# Reading a nanobody interface, mutation by mutation

The starting design is a 119-residue nanobody modelled against a DUF6318 domain-containing protein from Oryzihumus leptocrescens.

Target: MPAAARAHTPAGAEAFARYFFAQFNASLQQAKPDLLGGLASDACKSCQAFIDTAVEYRTNGQHYSGEPFTVATVGAIDQQGNDETRVLVSGVQHPGAVVDASGKIVQQTKYQKGQFSVHLKWINGAWVAEELKVVK

Starting nanobody: QVQLVESGGGLVQPGGSLRLSCAASGSTSSIIKMGWYRQAPGEQRESVASMPLLLLGFYADSVKGRFTISRDNAKNTVALQMNSLKPEDTAVYYCHARTKRGGRTSDYWGQGTQVTVSS

Computed backbone of the complex, before any changes:
């Protein structure tokens, strides 16, 4: 984790949100759910959906070829004291493929712009993802 | 407990379109993924399209560019728009939902809807 993402500031929350999506990408590219599991609370249903996707890849000998989600911008948009903030993350899902152990394509994705509101809490000296929502 | 009800199947000519819909009821707040599977006679059930919560659609290679999955989270529905249909798309299509509670996952299936593409 970058030192910037460990800072107890709005800028630290922004850096953590970038790191969160980098770890999401890596979790699917490497089929390693643990890369993401330590960054999110059990209460974050969408985070659990992301983690479950990586678990399926590991179970089936699959991985994502390419980058699942490219972050374009991040910005803190709401704060409740020093320990809670919402970060707006904008980016794109590029066309990509899920491949099996033999290199056969088993799934594909389409291009799409995406915007997420990431709710972060400062818990035990670290940022933790509590909720993700799609923003229209 | 999640219940899934499919609709929208039928008979269509090659090149035609159909839209499948699936409504989820029951303990829907635990759903982390919805999607569509299909099974032709004598074949294994295969994933067609899936949509993990907040993630975009993941499509089988055979349907990419022709099928589009979408969700209405407010109504707990998932739809599959099927365009440029081919005889190879003939199958029973099943709605799927996965739930997760306390680290435990469960999978739920609809009764299926027949899609027939007649050459």
């Amino acid at each position: 984790m970058p030192a910037a993402a460990r800072a107890h500031t709005p800028a630290g929350a922004e850096a953590f949100a970038r790191y969160f999506f980098a770890q999401f990408n890596a979790s699917l590219q490497q089929a390693k759910p643990d890369l993401l599991g330590g960054l999110a609370s059990d209460a974050c249903k969408s985070c659990q959906a992301f983690i479950d996707t990586a678990v399926e890849y590991r179970t089936n000998g699959q991985h994502y070829s390419g980058e699942p989600f490219t972050v374009a911008t991040v910005g803190a948009i709401d704060q409740q004291g020093n320990d809670e903030t919402r970060v707006l993350v904008s980016g794109v899902q590029h066309p990509g493929a899920v491949v099996d152990a033999s290199g056969k394509i088993v799934q594909q994705t389409k291009y799409q712009k995406g915007q997420f509101s990431v709710h972060l809490k400062w818990i035990n000296g670290a940022w933790v993802a509590e909720e993700l929502k799609v923003v229209k | 407990q999640v219940q899934l009800v499919e609709s929208g199947g039928g008979l269509v000519q090659p090149g035609g379109s159909l839209r499948l819909s699936c409504a989820a009821s029951g303990s829907t707040s635990s759903i982390i993924k919805m999607g569509w599977y299909r099974q032709a006679p004598g074949e294994q059930r295969e994933s067609v399209a899936s949509m993990p919560l907040l993630l975009l659609g993941f499509y089988a290679d055979s349907v990419k560019g022709r099928f589009t999955i979408s969700r209405d989270n407010a109504k707990n529905t998932v739809a599959l728009q099927m365009n440029s249909l081919k005889p190879e798309d003939t199958a029973v299509y099943y709605c799927h939902a996965r739930t997760k509670r306390g680290g435990r996952t469960s999978d739920y299936w609809g009764q299926g809807t027949q899609v027939t593409v007649s050459s």

Numbering runs sequentially along each chain, without an antibody scheme. In CDR2, binder L53 to L56 form a greasy stretch, with L55 against target F24 and F50. Binder F58, Y59 and nearby framework residues lie along the target's Q108–K110 segment. CDR1 and CDR3 face a target helix, where binder K33 and R98 meet acidic side chains.

Every structure and binding verdict here comes from computation, not measurement. Each mutant alters the incumbent, the best design so far, and replaces it only if predicted to bind better.

## I32→T

Problem: Categorise I32→T by prediction: affinity-enhancing, affinity-reducing or affinity-neutral.

Solution: Predicted to be strongly affinity-reducing. In CDR1, I32 rests against target A49 and D52, whereas the mutant cannot be placed reliably. Smaller, more polar threonine probably covers this helix face poorly.

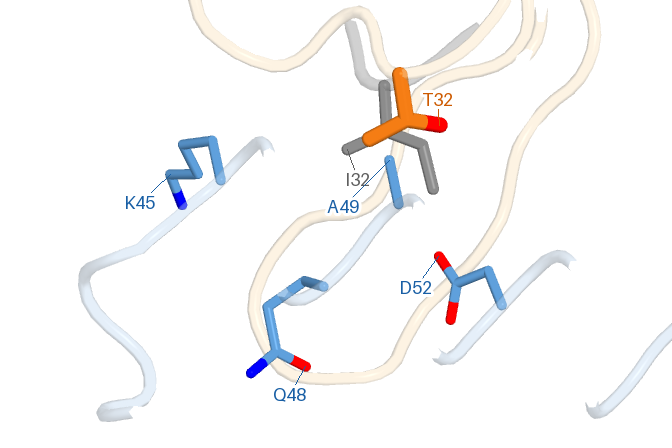
I32→T beside target K45, Q48, A49 and D52, with the old side chain gray, the new one orange and the target blue. Dashes in these pictures mark polar contacts in a single prediction; the description keeps to bonds found in a majority of the models.

## K33→V, S50→T, L54→T, F58→Y

Problem: Any predicted binding penalty from K33→V, S50→T, L54→T and F58→Y?

Solution: Yes, a large one, and no dependable pose emerges. Valine cannot keep K33's salt bridge to target E56, and threonine puts a hydroxyl where L54 meets target L132 and V134. Either could matter, but neither is isolated.

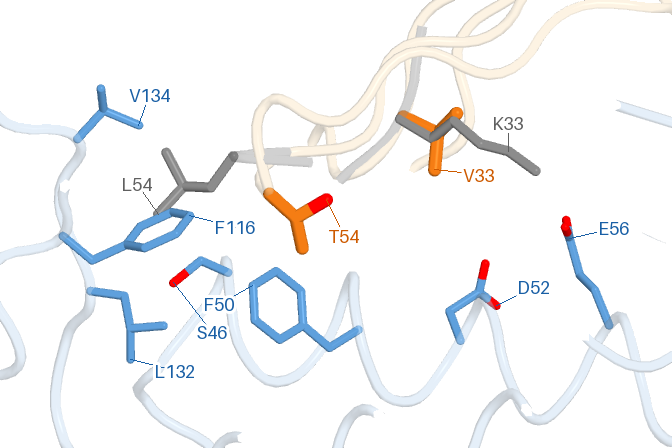
L54→T and K33→V, overlaid on the earlier pose, near target F50, E56, L132 and V134.

## S29→E, G57→I, Y59→P

Problem: Is the mutant with S29→E, G57→I and Y59→P expected to bind less well than the incumbent?

Solution: Yes, much weaker binding is predicted, and the placement is uncertain. Binder Y59 shares a backbone hydrogen bond with target Q108. Proline lacks an amide hydrogen and restricts the backbone, making it one plausible culprit.

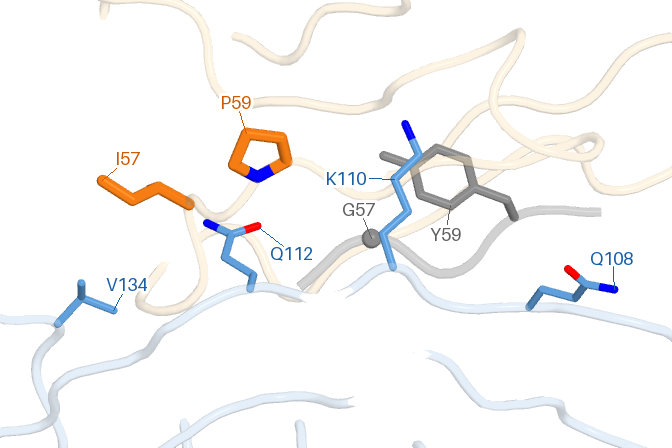
Y59→P and G57→I, overlaid on the earlier pose, near target Q108, K110 and Q112.

## L53→W, L56→I, F58→L

Problem: Categorise the predicted effect on affinity of L53→W, L56→I and F58→L.

Solution: Predicted to be affinity-neutral. W53 leaves target K45 and S46 for F24 and F50, which binder L55 gives up. I56 keeps target Q93, and L58 shifts to target Q107. The CDR2 contacts seem merely to be redistributed.

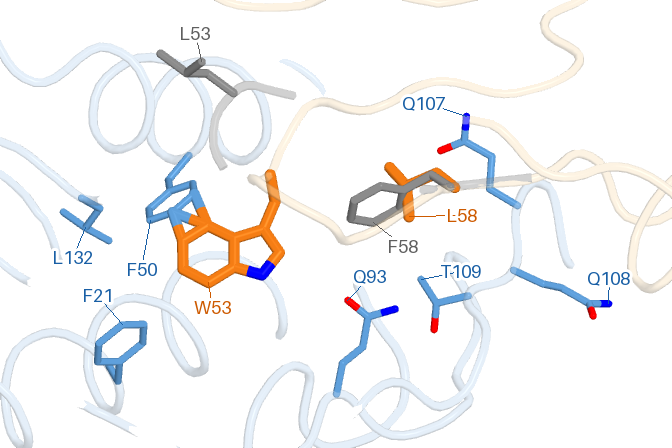
L53→W and F58→L near target F50, Q107 and L132, with the old binder overlaid on the new pose.

## S29→T, K33→Y, Y59→W, T105→R

Problem: Any predicted binding penalty from S29→T, K33→Y, Y59→W and T105→R?

Solution: Yes, a heavy one. Tyrosine removes the charge that pairs K33 with target E56, while tryptophan adds bulk beside target K110. Without a trustworthy pose, the cause stays open.

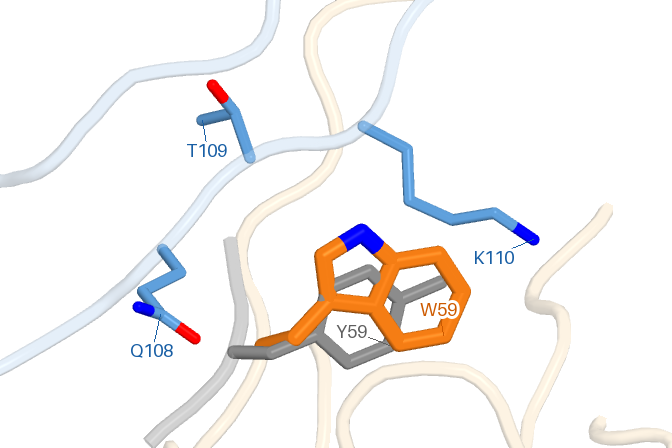
Y59→W beside target Q108, T109 and K110.

## L55→F

Problem: Is the L55→F mutant expected to bind less well than the incumbent?

Solution: No, comparable binding is predicted, so leucine stays. The ring keeps target F50 and trades F24 for F69 and F116. This aromatic pocket apparently accepts either hydrophobic side chain.

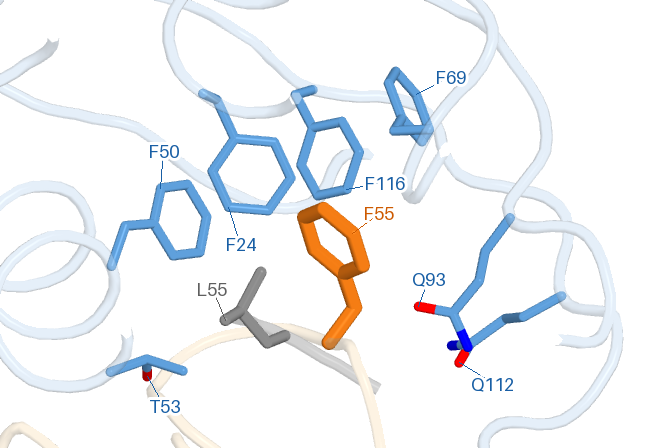
L55→F among target F24, F50, F69 and F116.

## L53→R, L55→F, F58→T

Problem: Categorise the predicted effect on affinity of L53→R, L55→F and F58→T.

Solution: Predicted to be affinity-enhancing, and this becomes the incumbent. R53 still lies against target K45 and S46, while F55 reaches target F24, F50, F69, Q93 and F116. T58 exchanges target Y64, V98 and T109 for Q107. Binder L56 and Y59 gain backbone hydrogen bonds to target Q93 and Q107, respectively. Since L55→F alone is neutral, the gain probably needs at least one companion mutation.

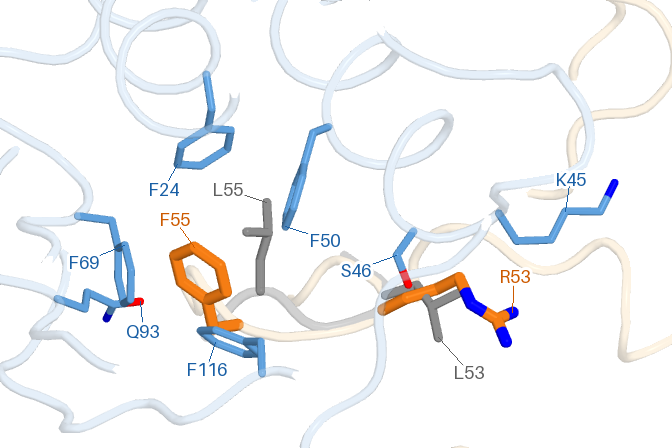
L55→F and L53→R with target F24, K45, S46, F50, F69 and F116.

## P52→S, R53→S, Y59→W

Problem: Any predicted binding penalty from P52→S, R53→S and Y59→W?

Solution: Yes, a large one. The short serines lose P52's contact with target F50 and R53's with target K45 and S46. W59 keeps the backbone bond to target Q108, but the framework's hydrogen bonds to target K110 disappear. Both regions may contribute.

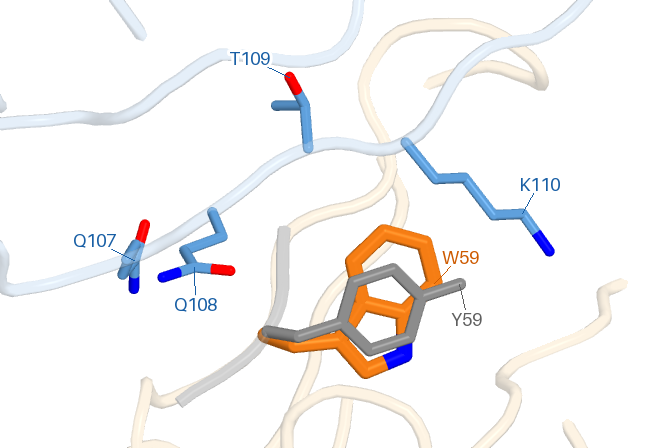
Y59→W alongside target Q107, Q108, T109 and K110.

## S29→P, R53→F, L56→Y

Problem: Is weaker binding expected with S29→P, R53→F and L56→Y?

Solution: Yes, far weaker binding is predicted, with no reliable pose. The new rings might disturb CDR2 near target S46 and Q93, or proline might distort CDR1. An earlier mutant tolerates W53, so bulk at that position is an incomplete explanation.

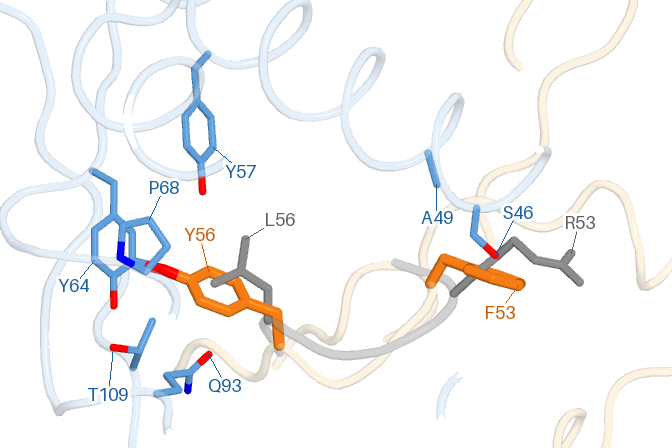
L56→Y and R53→F near target S46, A49, Y64 and Q93.

## K100→Y

Problem: Categorise the predicted effect on affinity of K100→Y.

Solution: Predicted to be affinity-enhancing, so Y100 joins the incumbent. In CDR3, lysine offers a hydrogen bond to target Q48. Tyrosine keeps this, adds one to target D42, leans against both residues and makes a backbone hydrogen bond with target K45. A ring with a polar tip seems to suit this site.

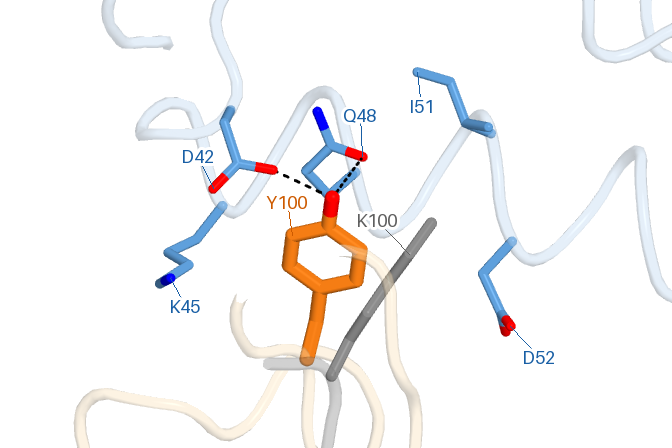
K100→Y beside target D42, K45 and Q48.

## F55→M, G57→F, R104→S, T105→I

Problem: Any predicted binding penalty from F55→M, G57→F, R104→S and T105→I?

Solution: None; the prediction is a bonus, and all four carry forward. Flexible M55 keeps the target's F21, F24, F50, F69 and F116 while releasing Q93. Binder L56 gains target F24 and L28, suggesting a better hydrophobic fit. Binder F57 and I105 only graze the target and S104 has no lasting contact, so the contacts cannot apportion credit.

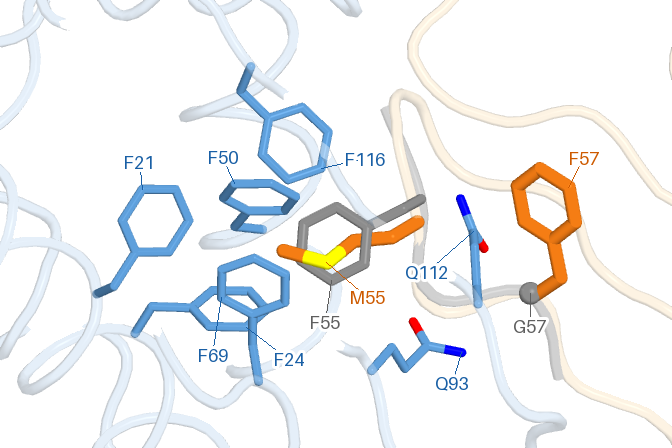
F55→M and G57→F with target F21, F24, F50, F69 and F116.

## L56→G, F57→A, Y59→Q

Problem: Is weaker binding expected with L56→G, F57→A and Y59→Q?

Solution: Yes, much weaker binding is predicted, and the pose is unresolved. Glycine removes the side chain touching target F24 and L28, and glutamine replaces the ring against target K110. Stripping so much nonpolar surface from CDR2 is a likely cause.

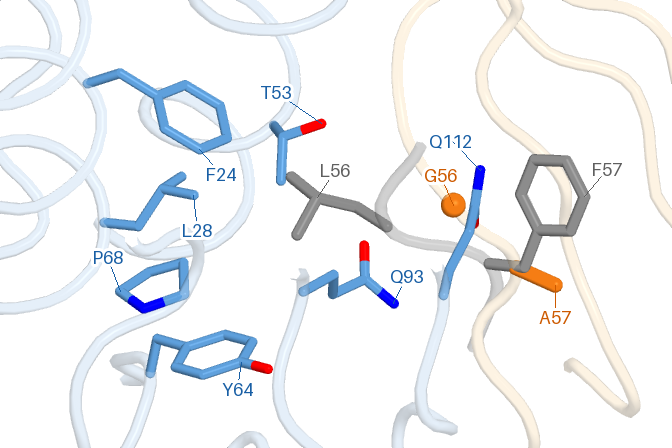
L56→G and F57→A, overlaid on the earlier pose, near target F24, L28 and Q93.

## S29→W, R53→T, F57→N, G103→T

Problem: Categorise the predicted effect on affinity of S29→W, R53→T, F57→N and G103→T.

Solution: Predicted to be strongly affinity-reducing. T53 hydrogen-bonds to target S46 but gives up arginine's packing against K45 and S46. Binder Y100 also loses target D42, perhaps because nearby T103 reshapes CDR3. W29 and N57 remain marginal contacts.

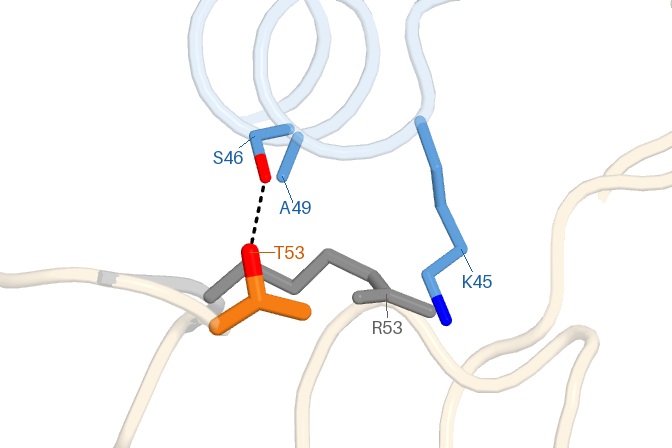
R53→T beside target K45, S46 and A49.

## S29→P, I32→L, R53→I, R98→Y

Problem: Any predicted binding penalty from S29→P, I32→L, R53→I and R98→Y?

Solution: Yes, a severe one, with no convincing pose. Tyrosine cannot form R98's salt bridges to target D52 and E56, and leucine changes the shape presented to target A49. No single mutation can be blamed.

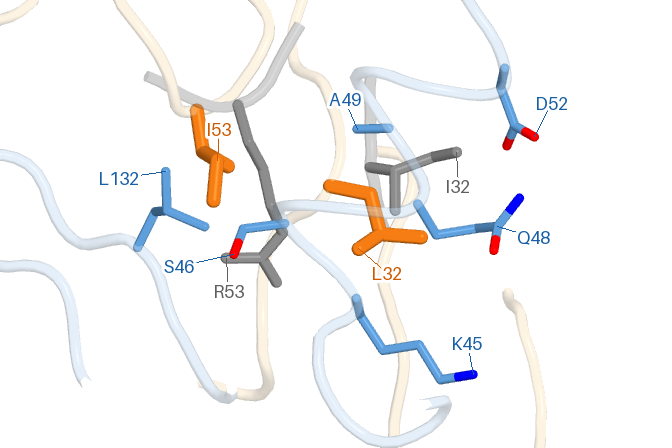
R53→I and I32→L near target K45, S46, A49 and D52.

## R98→A

Problem: Is the R98→A mutant expected to bind less well than the incumbent?

Solution: Yes, weaker binding is predicted. Alanine loses the salt bridges to target D52 and E56. Binder K33 and I105 pick up D52 but apparently cannot compensate, which suggests that this acidic patch rewards arginine's reach and charge.

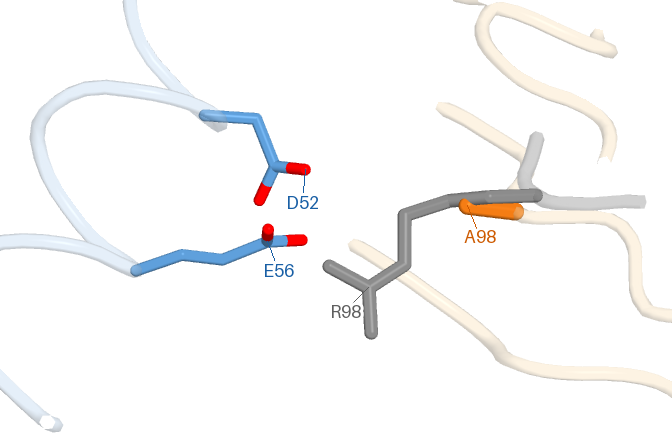
R98→A opposite target D52 and E56.

## R53→D, T58→Q, R98→N

Problem: Categorise the predicted effect on affinity of R53→D, T58→Q and R98→N.

Solution: Predicted to be affinity-reducing. D53 hydrogen-bonds to target S46 but leaves K45, and Q58 moves its hydrogen bond from target Q107 to target Y57. Uncharged N98 only brushes target D52 and E56, a loss that probably contributes, as it does with alanine.

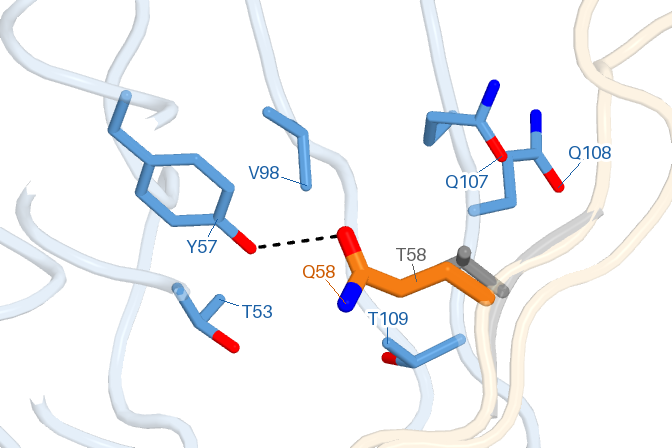
T58→Q near target Y57, Q107 and T109.

## What this target wants

The best design carries L53→R, L55→M, G57→F, F58→T, K100→Y, R104→S and T105→I. It is predicted to bind far better than the starting nanobody, with a confidently modelled interface.

Final nanobody: QVQLVESGGGLVQPGGSLRLSCAASGSTSSIIKMGWYRQAPGEQRESVASMPRLMLFTYADSVKGRFTISRDNAKNTVALQMNSLKPEDTAVYYCHARTYRGGSISDYWGQGTQVTVSS

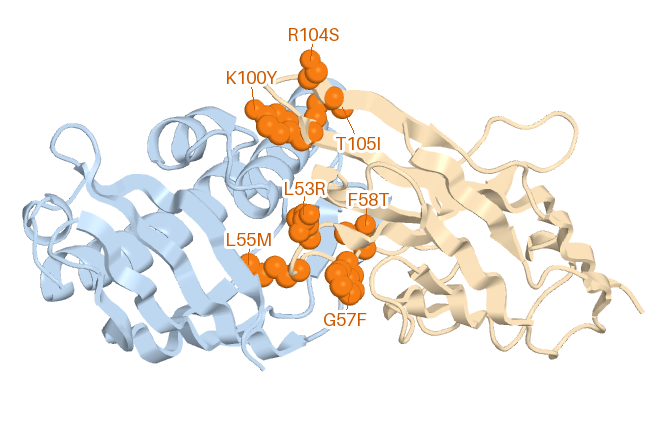
The final complex, with the target pale blue, the binder pale orange and side chains that differ from the start as orange spheres.

The predictions favor a hydrophobic CDR2 core: L54 against target F50, F116 and L132, methionine or a similar nonpolar residue at 55 in the aromatic pocket, and L56 against target F24 and L28. Beside this core, binder T58, Y59 and the framework hydrogen-bond to target Q107, Q108 and K110.

Along the target helix, they favor isoleucine at binder position 32 over A49, positive K33 and R98 facing the D52/E56 patch, and tyrosine at 100 spanning D42 and Q48. Single mutations support the choices at 32, 98 and 100.

The predictions argue against threonine at binder position 32 and against removing the charge at 98. Replacing K33 or Y59, shortening R53, or stripping hydrophobic side chains from CDR2 also fares poorly, although that evidence comes only from combined mutations.